# Changing an antibody Fv against ClpS

The target is the ATP-dependent Clp protease adapter ClpS from Sinorhizobium: MSDNDAAAKPKIKTKPKLERPRLYKVMLVNDDYTPREFVVMVLKAVFHMSEETGYRVMMTAHKLGTSVVVVCARDIAESKAKEATELGKEAGFPLLFTTEPEE

The starting Fv, numbered sequentially along its heavy (H:) and light (L:) chains, is: VH: QVQLQQPGAELVMPGASVKLSCKASGYTFTDAFMHWVKQRPGEGLEWIGEIRVYDGDTNDNQKFKGKATLTVDKSSSTAYMQLSSLTSEDSAVYYCARREGIFYSPDKFDYWGQGTSVTVSS VL: DIQMTQSPSSLSASLGGKVTITCKASQDIHGRLAWYQHKPGKGPRLLIHYATRLQPGIPSRFSGSGSGRDYSFSISNLEPVDIATYYCLQHLRGRTFGAGTKLELK

Backbone model:
């Protein structure tokens, strides 16, 4: 008894929706307490910024309330924001990095 | 001790300008920001802006852009605010206030002057 | 710009009592909120910064709490020296005062 290959009914493919990964912003939040040298140190250590870039990001947060630090995948953004925020907490500062979706 | 000295009153004509002074003592003037705050009679407090004394960099409330200009004279430890094109809306008490520097923000007291009462005659 | 809605606009309370004042921000301010006391003829006096941190020299009967957009300030064991107008201030982006709360004794 031989097998046969009946042609399988082709599956109708719908157009994929936009499927690129949703990216997230890491935001530095301004405060009036954390020393600038400490903020720049964190930006260099966690986000690999130059001193010049770190200072500019810090000053943007001072003037605008928040500053975009990096845009990346959600898991990386959340991990880096948590790491940077914990460095501030360990030093006794209210330093805060948050995440939000890039739109 | 930290003190911020302001003149008690200014009487000015509509359309003129006035330059309000705030003389600081009892701390290193260049290590802090100076803020200015407006209070109209019977109303609340309204932030005008801040100046970083070290280099004169300002952060101004957009509402006061073109109305208020902040400057400092480091040699006399005096901050200034110039109000231009005065109208009755500018009649208010104006306070200067020092914050211990944002860049070196230890937990220190926020200090205020006693305020200057500006009256724009009608 | 960030708006601050402070309530009540005025209140009357008895010596030894407790009062609570609230401020609501138009957006999350992440605890970047201060409380000021203002008496006639004097400059404002900072009581609480970073929503909950009492300034040195301020009695512990003053307290602050809250997060996000919603913040509260309380005075317990009211004394005659507490008669003043009280303001919240956001300092996340620029500075915005609440409209103030005038405290009177009964």
């Amino acid at each position: 008894m031989s097998d046969n290959d009946a042609a399988a009914k082709p599956k109708i493919k719908t157009k994929p929706k936009l499927e690129r990964p949703r990216l997230y912003k890491v935001m530095l939040v301004n405060d009036d307490y954390t020393p600038r040298e400490f903020v720049v140190m964190v930006l260099k250590a966690v986000f690999h910024m130059s001193e010049e870039t770190g200072y500019r990001v810090m000053m943007t947060a001072h003037k605008l309330g928040t500053s975009v630090v990096v845009v990346c995948a959600r898991d990386i953004a959340e991990s880096k924001a948590k790491e940077a925020t914990e460095l501030g907490k360990e030093a006794g500062f209210p330093l805060l990095f948050t995440t939000e979706p890039e739109e | 001790q930290v003190q911020l000295q302001q003149p008690g009153a200014e009487l000015v004509m509509p359309g003129a300008s006035v330059k309000l002074s705030c003389k600081a003592s009892g701390y290193t003037f260049t290590d802090a920001f100076m803020h200015w705050v407006k209070q109209r009679p019977g109303e609340g407090l309204e932030w005008i802006g801040e100046i970083r004394v070290y280099d004169g960099d300002t952060n101004d409330n957009q509402k006061f852009k073109g109305k208020a200009t902040l400057t400092v004279d480091k040699s006399s430890s005096t901050a200034y605010m110039q109000l231009s094109s005065l109208t009755s809306e500018d009649s208010a008490v104006y306070y200067c206030a020092r914050r211990e520097g944002i860049f070196y923000s230890p937990d220190k007291f926020d200090y205020w002057g006693q305020g200057t009462s500006v009256t724009v005659s009608s | 710009d960030i708006q601050m809605t402070q309530s009540p606009s005025s209140l009357s309370a008895s010596l030894g009592g407790k009062v609570t004042i609230t401020c609501k921000a138009s957006q999350d301010i992440h605890g970047r909120l201060a409380w000021y006391q203002h008496k006639p003829g004097k400059g404002p006096r900072l009581l609480i910064h970073y929503a909950t941190r009492l300034q040195p020299g301020i009695p512990s009967r003053f307290s602050g709490s809250g997060s996000g957009r919603d913040y509260s300030f309380s005075i317990s064991n009211l004394e005659p020296v507490d008669i003043a107008t009280y303001y919240c201030l956001q300092h996340l982006r620029g500075r915005t005062f609440g409209a103030g709360t005038k405290l009177e004794l009964k």

All structures and binding effects here are computed predictions, not experimental measurements.

## Round 1: H:Ile102→Gly and L:Arg93→Ser

H:Ile102 in CDR-H3 rests against Asp32 (target residues carry no prefix), and L:Arg93 in CDR-L3 against Leu64 and Gly65. Do glycine and serine undermine predicted binding?

Yes, they undermine it, and the starting design stays. No reliable pose emerges. Both changes remove side-chain surface, which probably costs packing, but their effects cannot be separated.

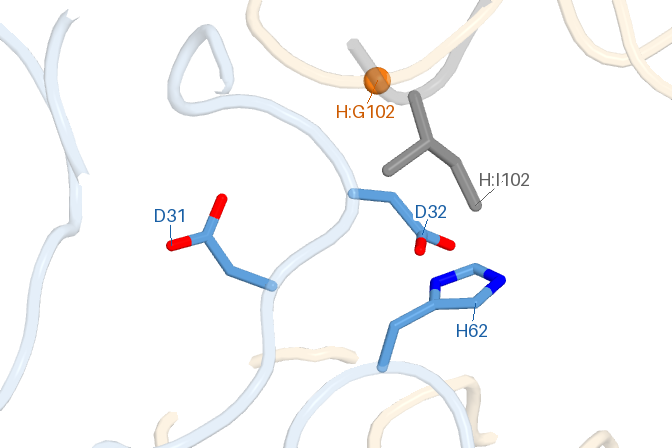
H:Ile102→Gly on the earlier pose, with the old side chain gray, the new residue orange, and target Asp31, Asp32 and His62 blue. These views use one predicted model apiece and draw its polar contacts as dashes; the text follows the consensus of the predictions, so the two can differ.

## Round 2: H:Arg52→Tyr and L:His91→Val

H:Arg52 in CDR-H2 grazes Tyr55 and Met59, while L:His91 in CDR-L3 packs against and hydrogen-bonds to Asp32. Should this variant bind worse than the starting design?

No, it should bind better, and both changes carry forward. In a shifted pose, H:Tyr52 lies against Met59 and the L:Val91 backbone hydrogen-bonds to Asn30. H:Asp31 gains a salt bridge with Arg36, and His62 gains contacts with H:Glu50 and H:Arg99. Tyrosine may suit nonpolar Met59 better than arginine does, though either change could be responsible.

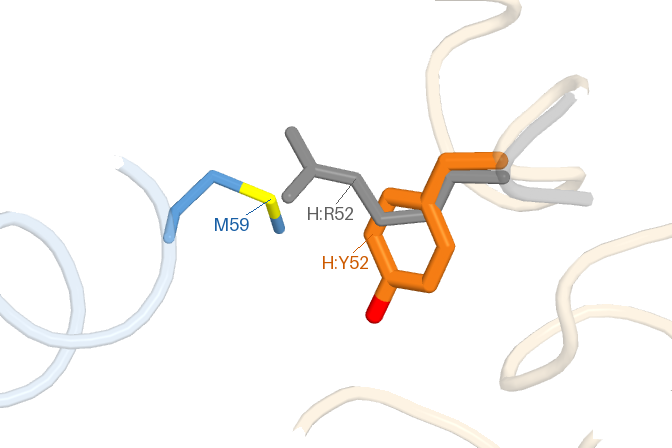
H:Arg52→Tyr on the new pose, with Met59.

## Round 3: L:Leu92→Glu

L:Leu92 in CDR-L3 sits against Gly65, and its backbone hydrogen-bonds to Asn30. With glutamate here, does predicted binding drop?

Yes, it drops sharply, and the change is discarded. The pose is uncertain, but a likely cost is holding a charge against Gly65, which cannot compensate for the water that glutamate must shed.

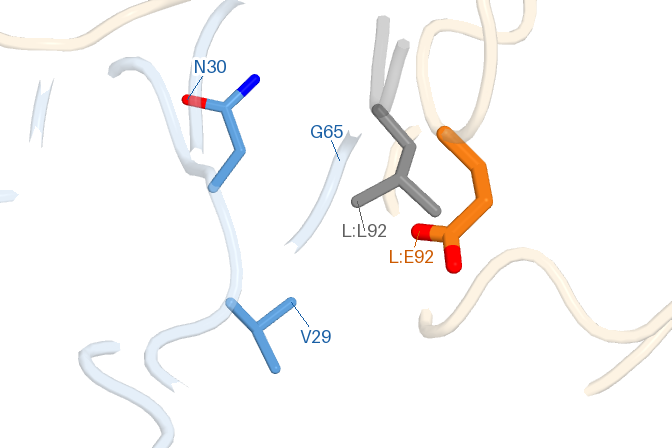
L:Leu92→Glu on the earlier pose, with Val29, Asn30 and Gly65.

## Round 4: H:Glu50→Lys

H:Glu50 in CDR-H2 hydrogen-bonds to and packs against His62, on a target helix. Does lysine do anything to predicted binding?

Yes, it weakens it greatly, so glutamate stays. The Fv cannot be placed reliably. A carboxylate can accept a hydrogen bond from histidine, whereas charged lysine cannot, which may explain the loss.

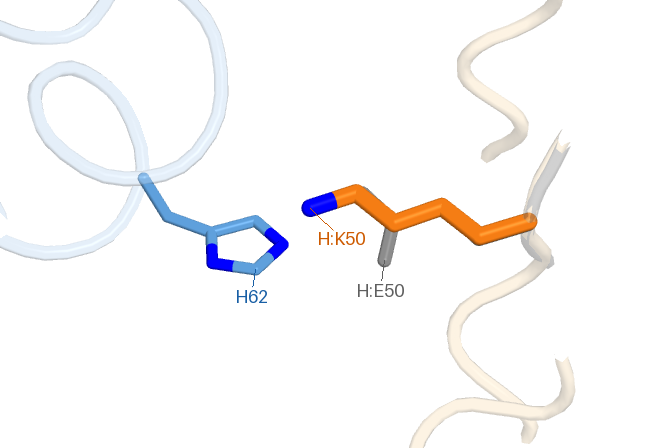
H:Glu50→Lys on the earlier pose, with His62.

## Round 5: H:Phe33→Tyr and H:Asp57→Gly

H:Phe33 in CDR-H1 contacts Met59 and His62, and H:Asp57 in CDR-H2 forms a salt bridge with Lys63. Does this variant gain or lose predicted affinity?

It loses a great deal, and neither change is kept. No dependable pose is found. Glycine cannot form the salt bridge, and tyrosine's hydroxyl may crowd the helix; either could matter.

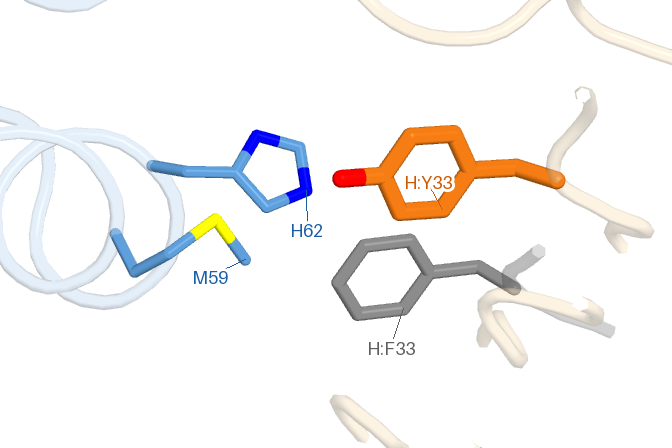
H:Phe33→Tyr, with Met59 and His62.

## Round 6: H:Phe103→Tyr

H:Phe103 in CDR-H3 nestles among Leu28, Asn30, Asp31, Arg36, Val39 and Met58. With tyrosine, is the binder predicted to become less sticky?

No, it is predicted to be stickier, and becomes the best design so far. Yet H:Tyr103 has no consistent target contact, and H:Ile102 leaves Tyr55, Met58 and Met59. Instead, L:Arg32 gains packing with Val29, L:Val91 meets Asp32, and L:Arg53 hydrogen-bonds to the Gly92 backbone. The hydroxyl may disfavor the ring's old site, with the benefit arising indirectly through the light chain.

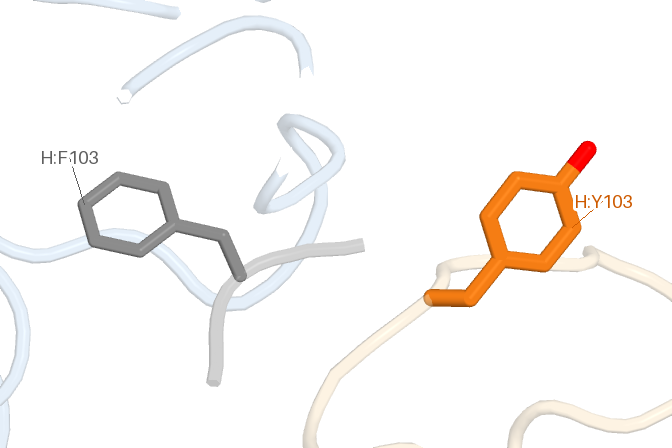
H:Phe103→Tyr on the new pose, with no target residue near enough to draw.

## Round 7: H:Glu50→Pro and H:Asn59→Val

In CDR-H2, H:Glu50 hydrogen-bonds to His62, while H:Asn59 only brushes His62 and Lys63. Do proline and valine undermine the best design so far?

Yes, predicted binding suffers badly, and both are dropped. The pose is unresolved. Like lysine, proline removes the carboxylate facing His62, though backbone strain or the valine could also contribute.

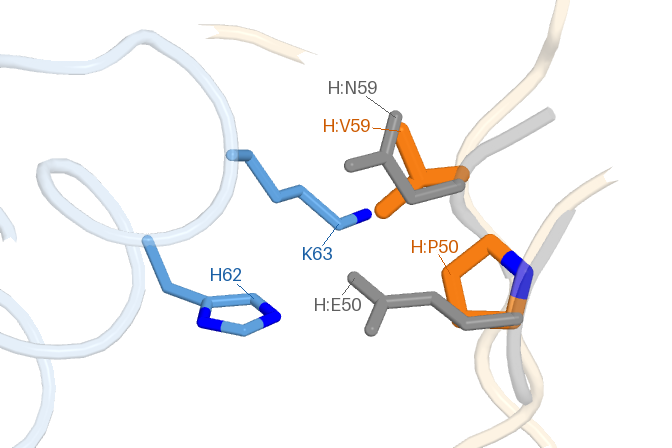
H:Glu50→Pro and H:Asn59→Val on the earlier pose, with His62 and Lys63.

## Round 8: L:Arg32→Asn and L:Leu92→Phe

L:Arg32 in CDR-L1 lies along Val29, Asn30 and Asp31, forms a salt bridge with Asp31, and hydrogen-bonds to the Asn30 and Pro94 backbones. L:Leu92 meets Asn30 and Gly65. Should this variant bind worse than the best design so far?

Yes, it is expected to bind far worse and is set aside. No trustworthy pose results. Asparagine lacks arginine's reach and charge, and phenylalanine may be too bulky beside Gly65.

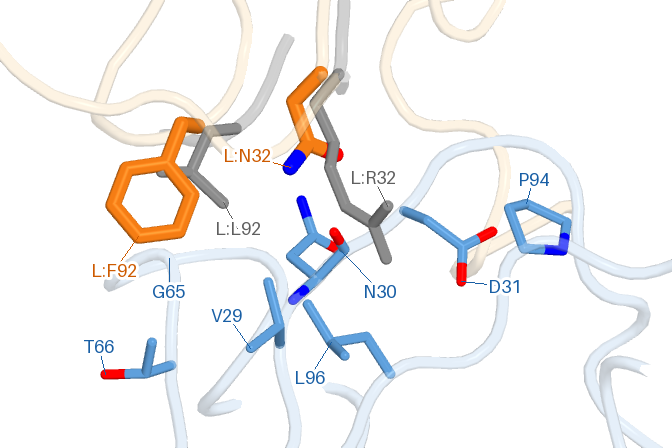
L:Arg32→Asn and L:Leu92→Phe on the earlier pose, with target residues including Asn30, Asp31, Gly65 and Pro94.

## Round 9: L:Arg32→Ile

Now L:Arg32, with its bonds to Asn30, Asp31 and Pro94, changes alone. Judge the isoleucine variant: does predicted binding drop?

Yes, it drops steeply, and arginine stays. Although the pose is uncertain, this change isolates the position. Nonpolar bulk apparently cannot replace arginine's charge and hydrogen-bond donors.

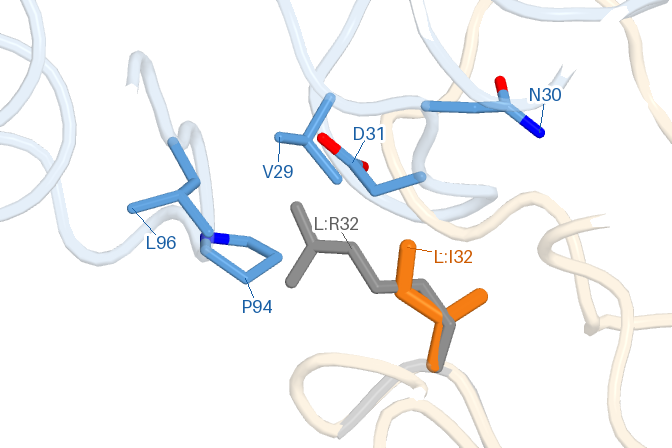
L:Arg32→Ile on the earlier pose, with Val29, Asn30, Asp31, Pro94 and Leu96.

## Round 10: H:Phe33→Leu and L:His30→Arg

H:Phe33 rests on His62, and L:His30 in CDR-L1 on Val29 and Leu96. Does replacing both rings affect predicted binding at all?

Yes, it weakens it severely, so both rings stay. There is no reliable pose to inspect. Leucine may lack the flat face that suits His62, or arginine's charge may sit poorly on a nonpolar patch.

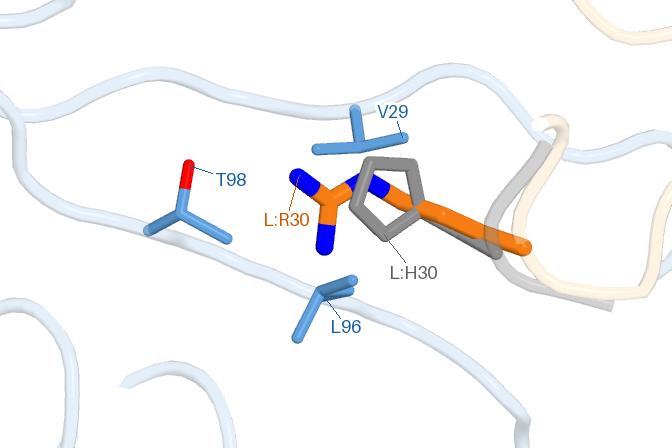
L:His30→Arg, with Val29, Leu96 and Thr98.

## Round 11: L:Arg95→Tyr

L:Arg95 in CDR-L3 forms a salt bridge with Asp32. Does the tyrosine variant gain or lose affinity?

It loses predicted affinity and is not kept. The pose moves, leaving H:Ile102 against His62 and H:Tyr103 against Asp31 and Thr34. L:Tyr95 only skims His62, and L:Arg32 loses its packing with Asn30. The new contacts apparently do not repay the lost charge pair.

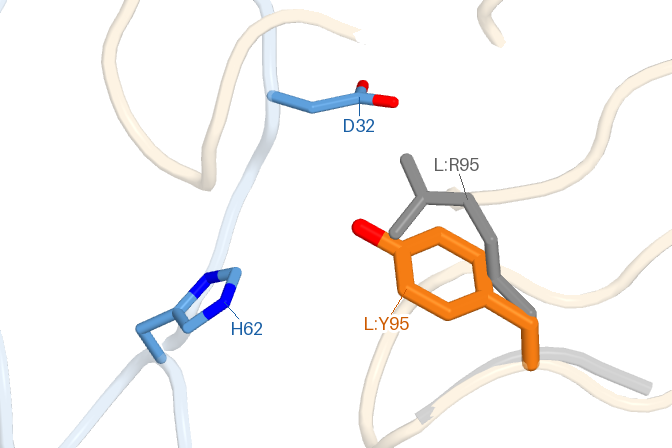
L:Arg95→Tyr, with Asp32 and His62.

## Round 12: H:Arg99→Phe and H:Phe109→Lys

Both CDR-H3 residues press against Asp32, and H:Arg99 also forms a salt bridge with it. Do phenylalanine and lysine make the binder less sticky?

No, it is modelled as stickier, and both changes carry forward. Neither new residue touches the target consistently. H:Tyr103 now packs against Arg36, and H:Lys108 and L:Tyr50 against Tyr33, while L:Arg32 loses its Asn30 packing and L:Arg53 its Gly92 bond. The loop may settle more favorably, but neither change can be credited alone.

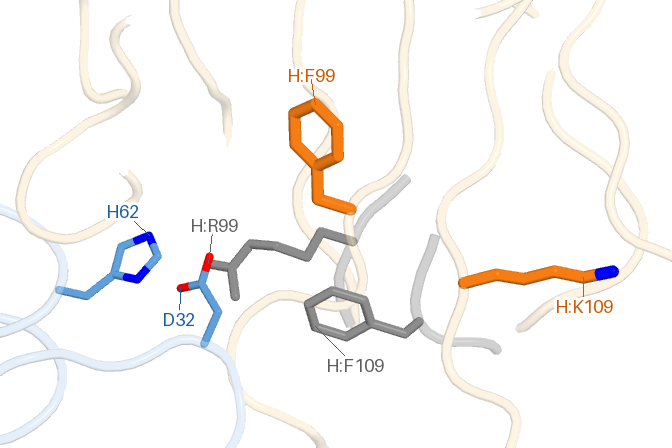
H:Arg99→Phe and H:Phe109→Lys, with Asp32 and His62.

## Round 13: H:Asp31→Asn and H:Asp57→Leu

H:Asp31 in CDR-H1 forms a salt bridge with Arg36, as H:Asp57 does with Lys63. Do neutral replacements undermine the best design so far?

Yes, they undermine predicted binding, and both aspartates stay. H:Asn31 makes a backbone hydrogen bond to Arg36, while H:Leu57 finds no lasting partner. L:Leu92 gains packing with Asn30, but H:Lys108 leaves Tyr33. Losing one or both charge pairs is the likely cost.

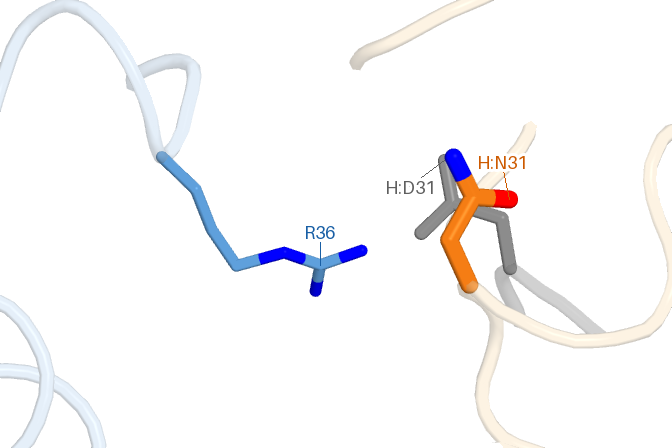
H:Asp31→Asn, with Arg36.

## Round 14: L:Arg32→Phe and L:Val91→Asn

L:Arg32 still bonds to Asn30, Asp31 and Pro94, and L:Val91 leans on Asp32. Should we expect worse binding with phenylalanine and asparagine?

Yes, far worse binding is predicted, and the variant is discarded. Its placement is uncertain. Phenylalanine cannot supply arginine's polar bonds, which may suffice to explain the result; asparagine's share is unknown.

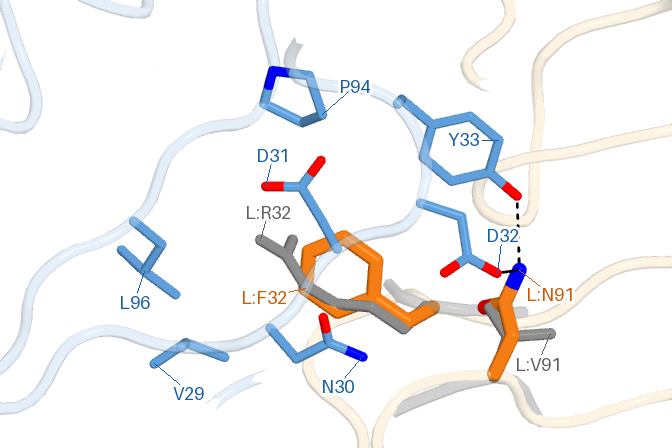
L:Arg32→Phe and L:Val91→Asn on the earlier pose, with target residues including Asn30, Asp31, Asp32 and Pro94.

## Round 15: H:Gly101→Leu

H:Gly101 in CDR-H3 makes only glancing contact with Asp32 and Tyr33. Does the leucine variant gain or lose affinity?

Neither: predicted affinity is about the same, and glycine stays. H:Leu101 packs against Tyr33, and H:Phe33 replaces H:Tyr103 in packing against Arg36. These gains and losses may roughly cancel.

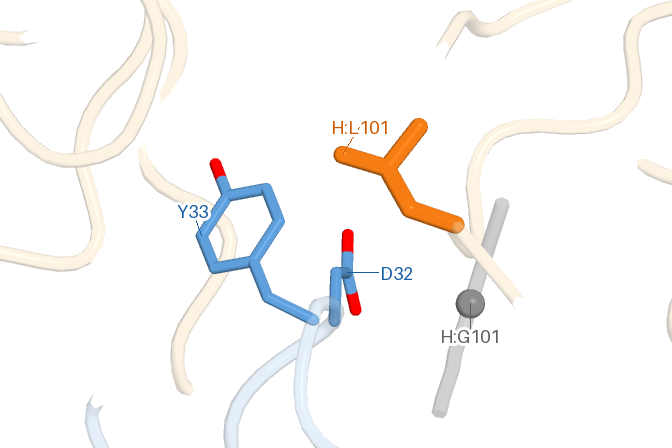
H:Gly101→Leu on the new pose, with Asp32 and Tyr33.

## Round 16: L:Arg32→Leu and L:Leu33→Phe

L:Arg32 engages Val29, Asn30, Asp31 and Pro94, while its CDR-L1 neighbor L:Leu33 has no regular target contact. Does this variant become less sticky?

Yes, it is predicted to be much less sticky and is dropped. The pose shifts, putting L:Leu32 against Tyr33 and Pro35. H:Glu50 loses packing with His62, H:Asn59 with Lys63, and H:Tyr52 loses a hydrogen bond to Arg36. Removing arginine probably unseats the Fv, though phenylalanine may also disturb the loop.

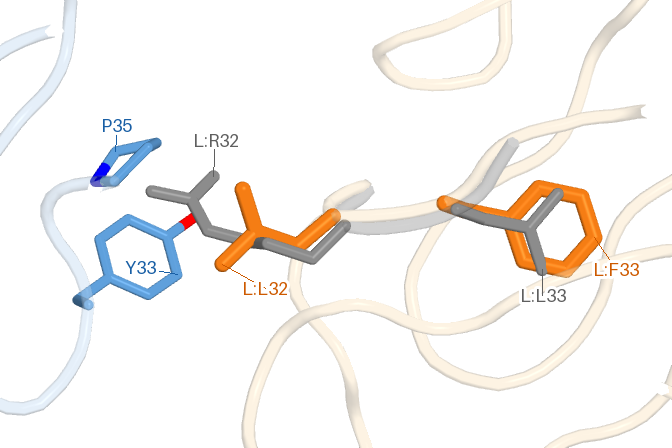
L:Arg32→Leu and L:Leu33→Phe on the new pose, with Tyr33 and Pro35.

## Round 17: H:Gly101→Arg

H:Gly101 lies just within reach of Asp32 and Tyr33. With arginine here, does predicted binding drop?

Yes, it drops, and glycine remains. H:Arg101 merely grazes Asp32, forming no salt bridge. As with leucine, H:Phe33 takes over packing against Arg36 from H:Tyr103. Here, however, H:Tyr52 also loses its Arg36 hydrogen bond, which may outweigh new packing between L:Leu92 and Asn30.

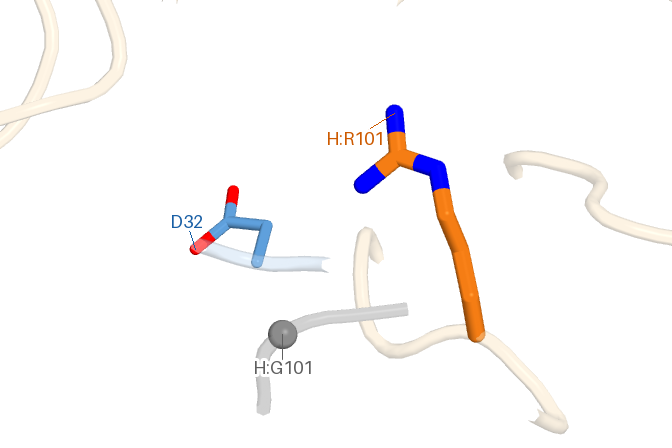
H:Gly101→Arg on the new pose, with Asp32.

## The final design and what ClpS wants

The best design comes from round 12 and is predicted to bind far better than the start, with a confidently modelled interface. It carries H:Arg52→Tyr, H:Arg99→Phe, H:Phe103→Tyr, H:Phe109→Lys and L:His91→Val.

Its sequence is: VH: QVQLQQPGAELVMPGASVKLSCKASGYTFTDAFMHWVKQRPGEGLEWIGEIYVYDGDTNDNQKFKGKATLTVDKSSSTAYMQLSSLTSEDSAVYYCARFEGIYYSPDKKDYWGQGTSVTVSS VL: DIQMTQSPSSLSASLGGKVTITCKASQDIHGRLAWYQHKPGKGPRLLIHYATRLQPGIPSRFSGSGSGRDYSFSISNLEPVDIATYYCLQVLRGRTFGAGTKLELK

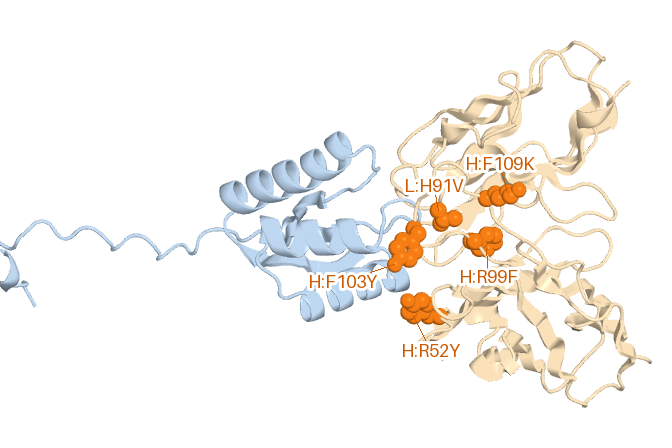
The final complex, with ClpS pale blue, the Fv pale orange and changed side chains as orange spheres.

On the light chain, the predictions favor arginines facing the target's acidic loop: L:Arg32 for Asp31 and nearby backbone, and L:Arg95 for Asp32. They also favor nonpolar L:Leu92 beside Gly65 and, on evidence from paired changes only, L:Val91 beside Asp32 and L:His30 over Val29 and Leu96.

On the heavy chain, they favor acidic H:Glu50 at His62. Paired changes also support aromatic H:Phe33 there, with H:Asp57 facing Lys63 and H:Asp31 facing Arg36. H:Tyr52 and H:Tyr103 supply rings that can hydrogen-bond, both ending up at Arg36. H:Phe99 and H:Lys109 are favored as a pair, apparently indirectly.

The predictions argue against replacing L:Arg32 or L:Arg95, removing the heavy chain's interface acids, or putting glutamate at L:92 or arginine at H:101.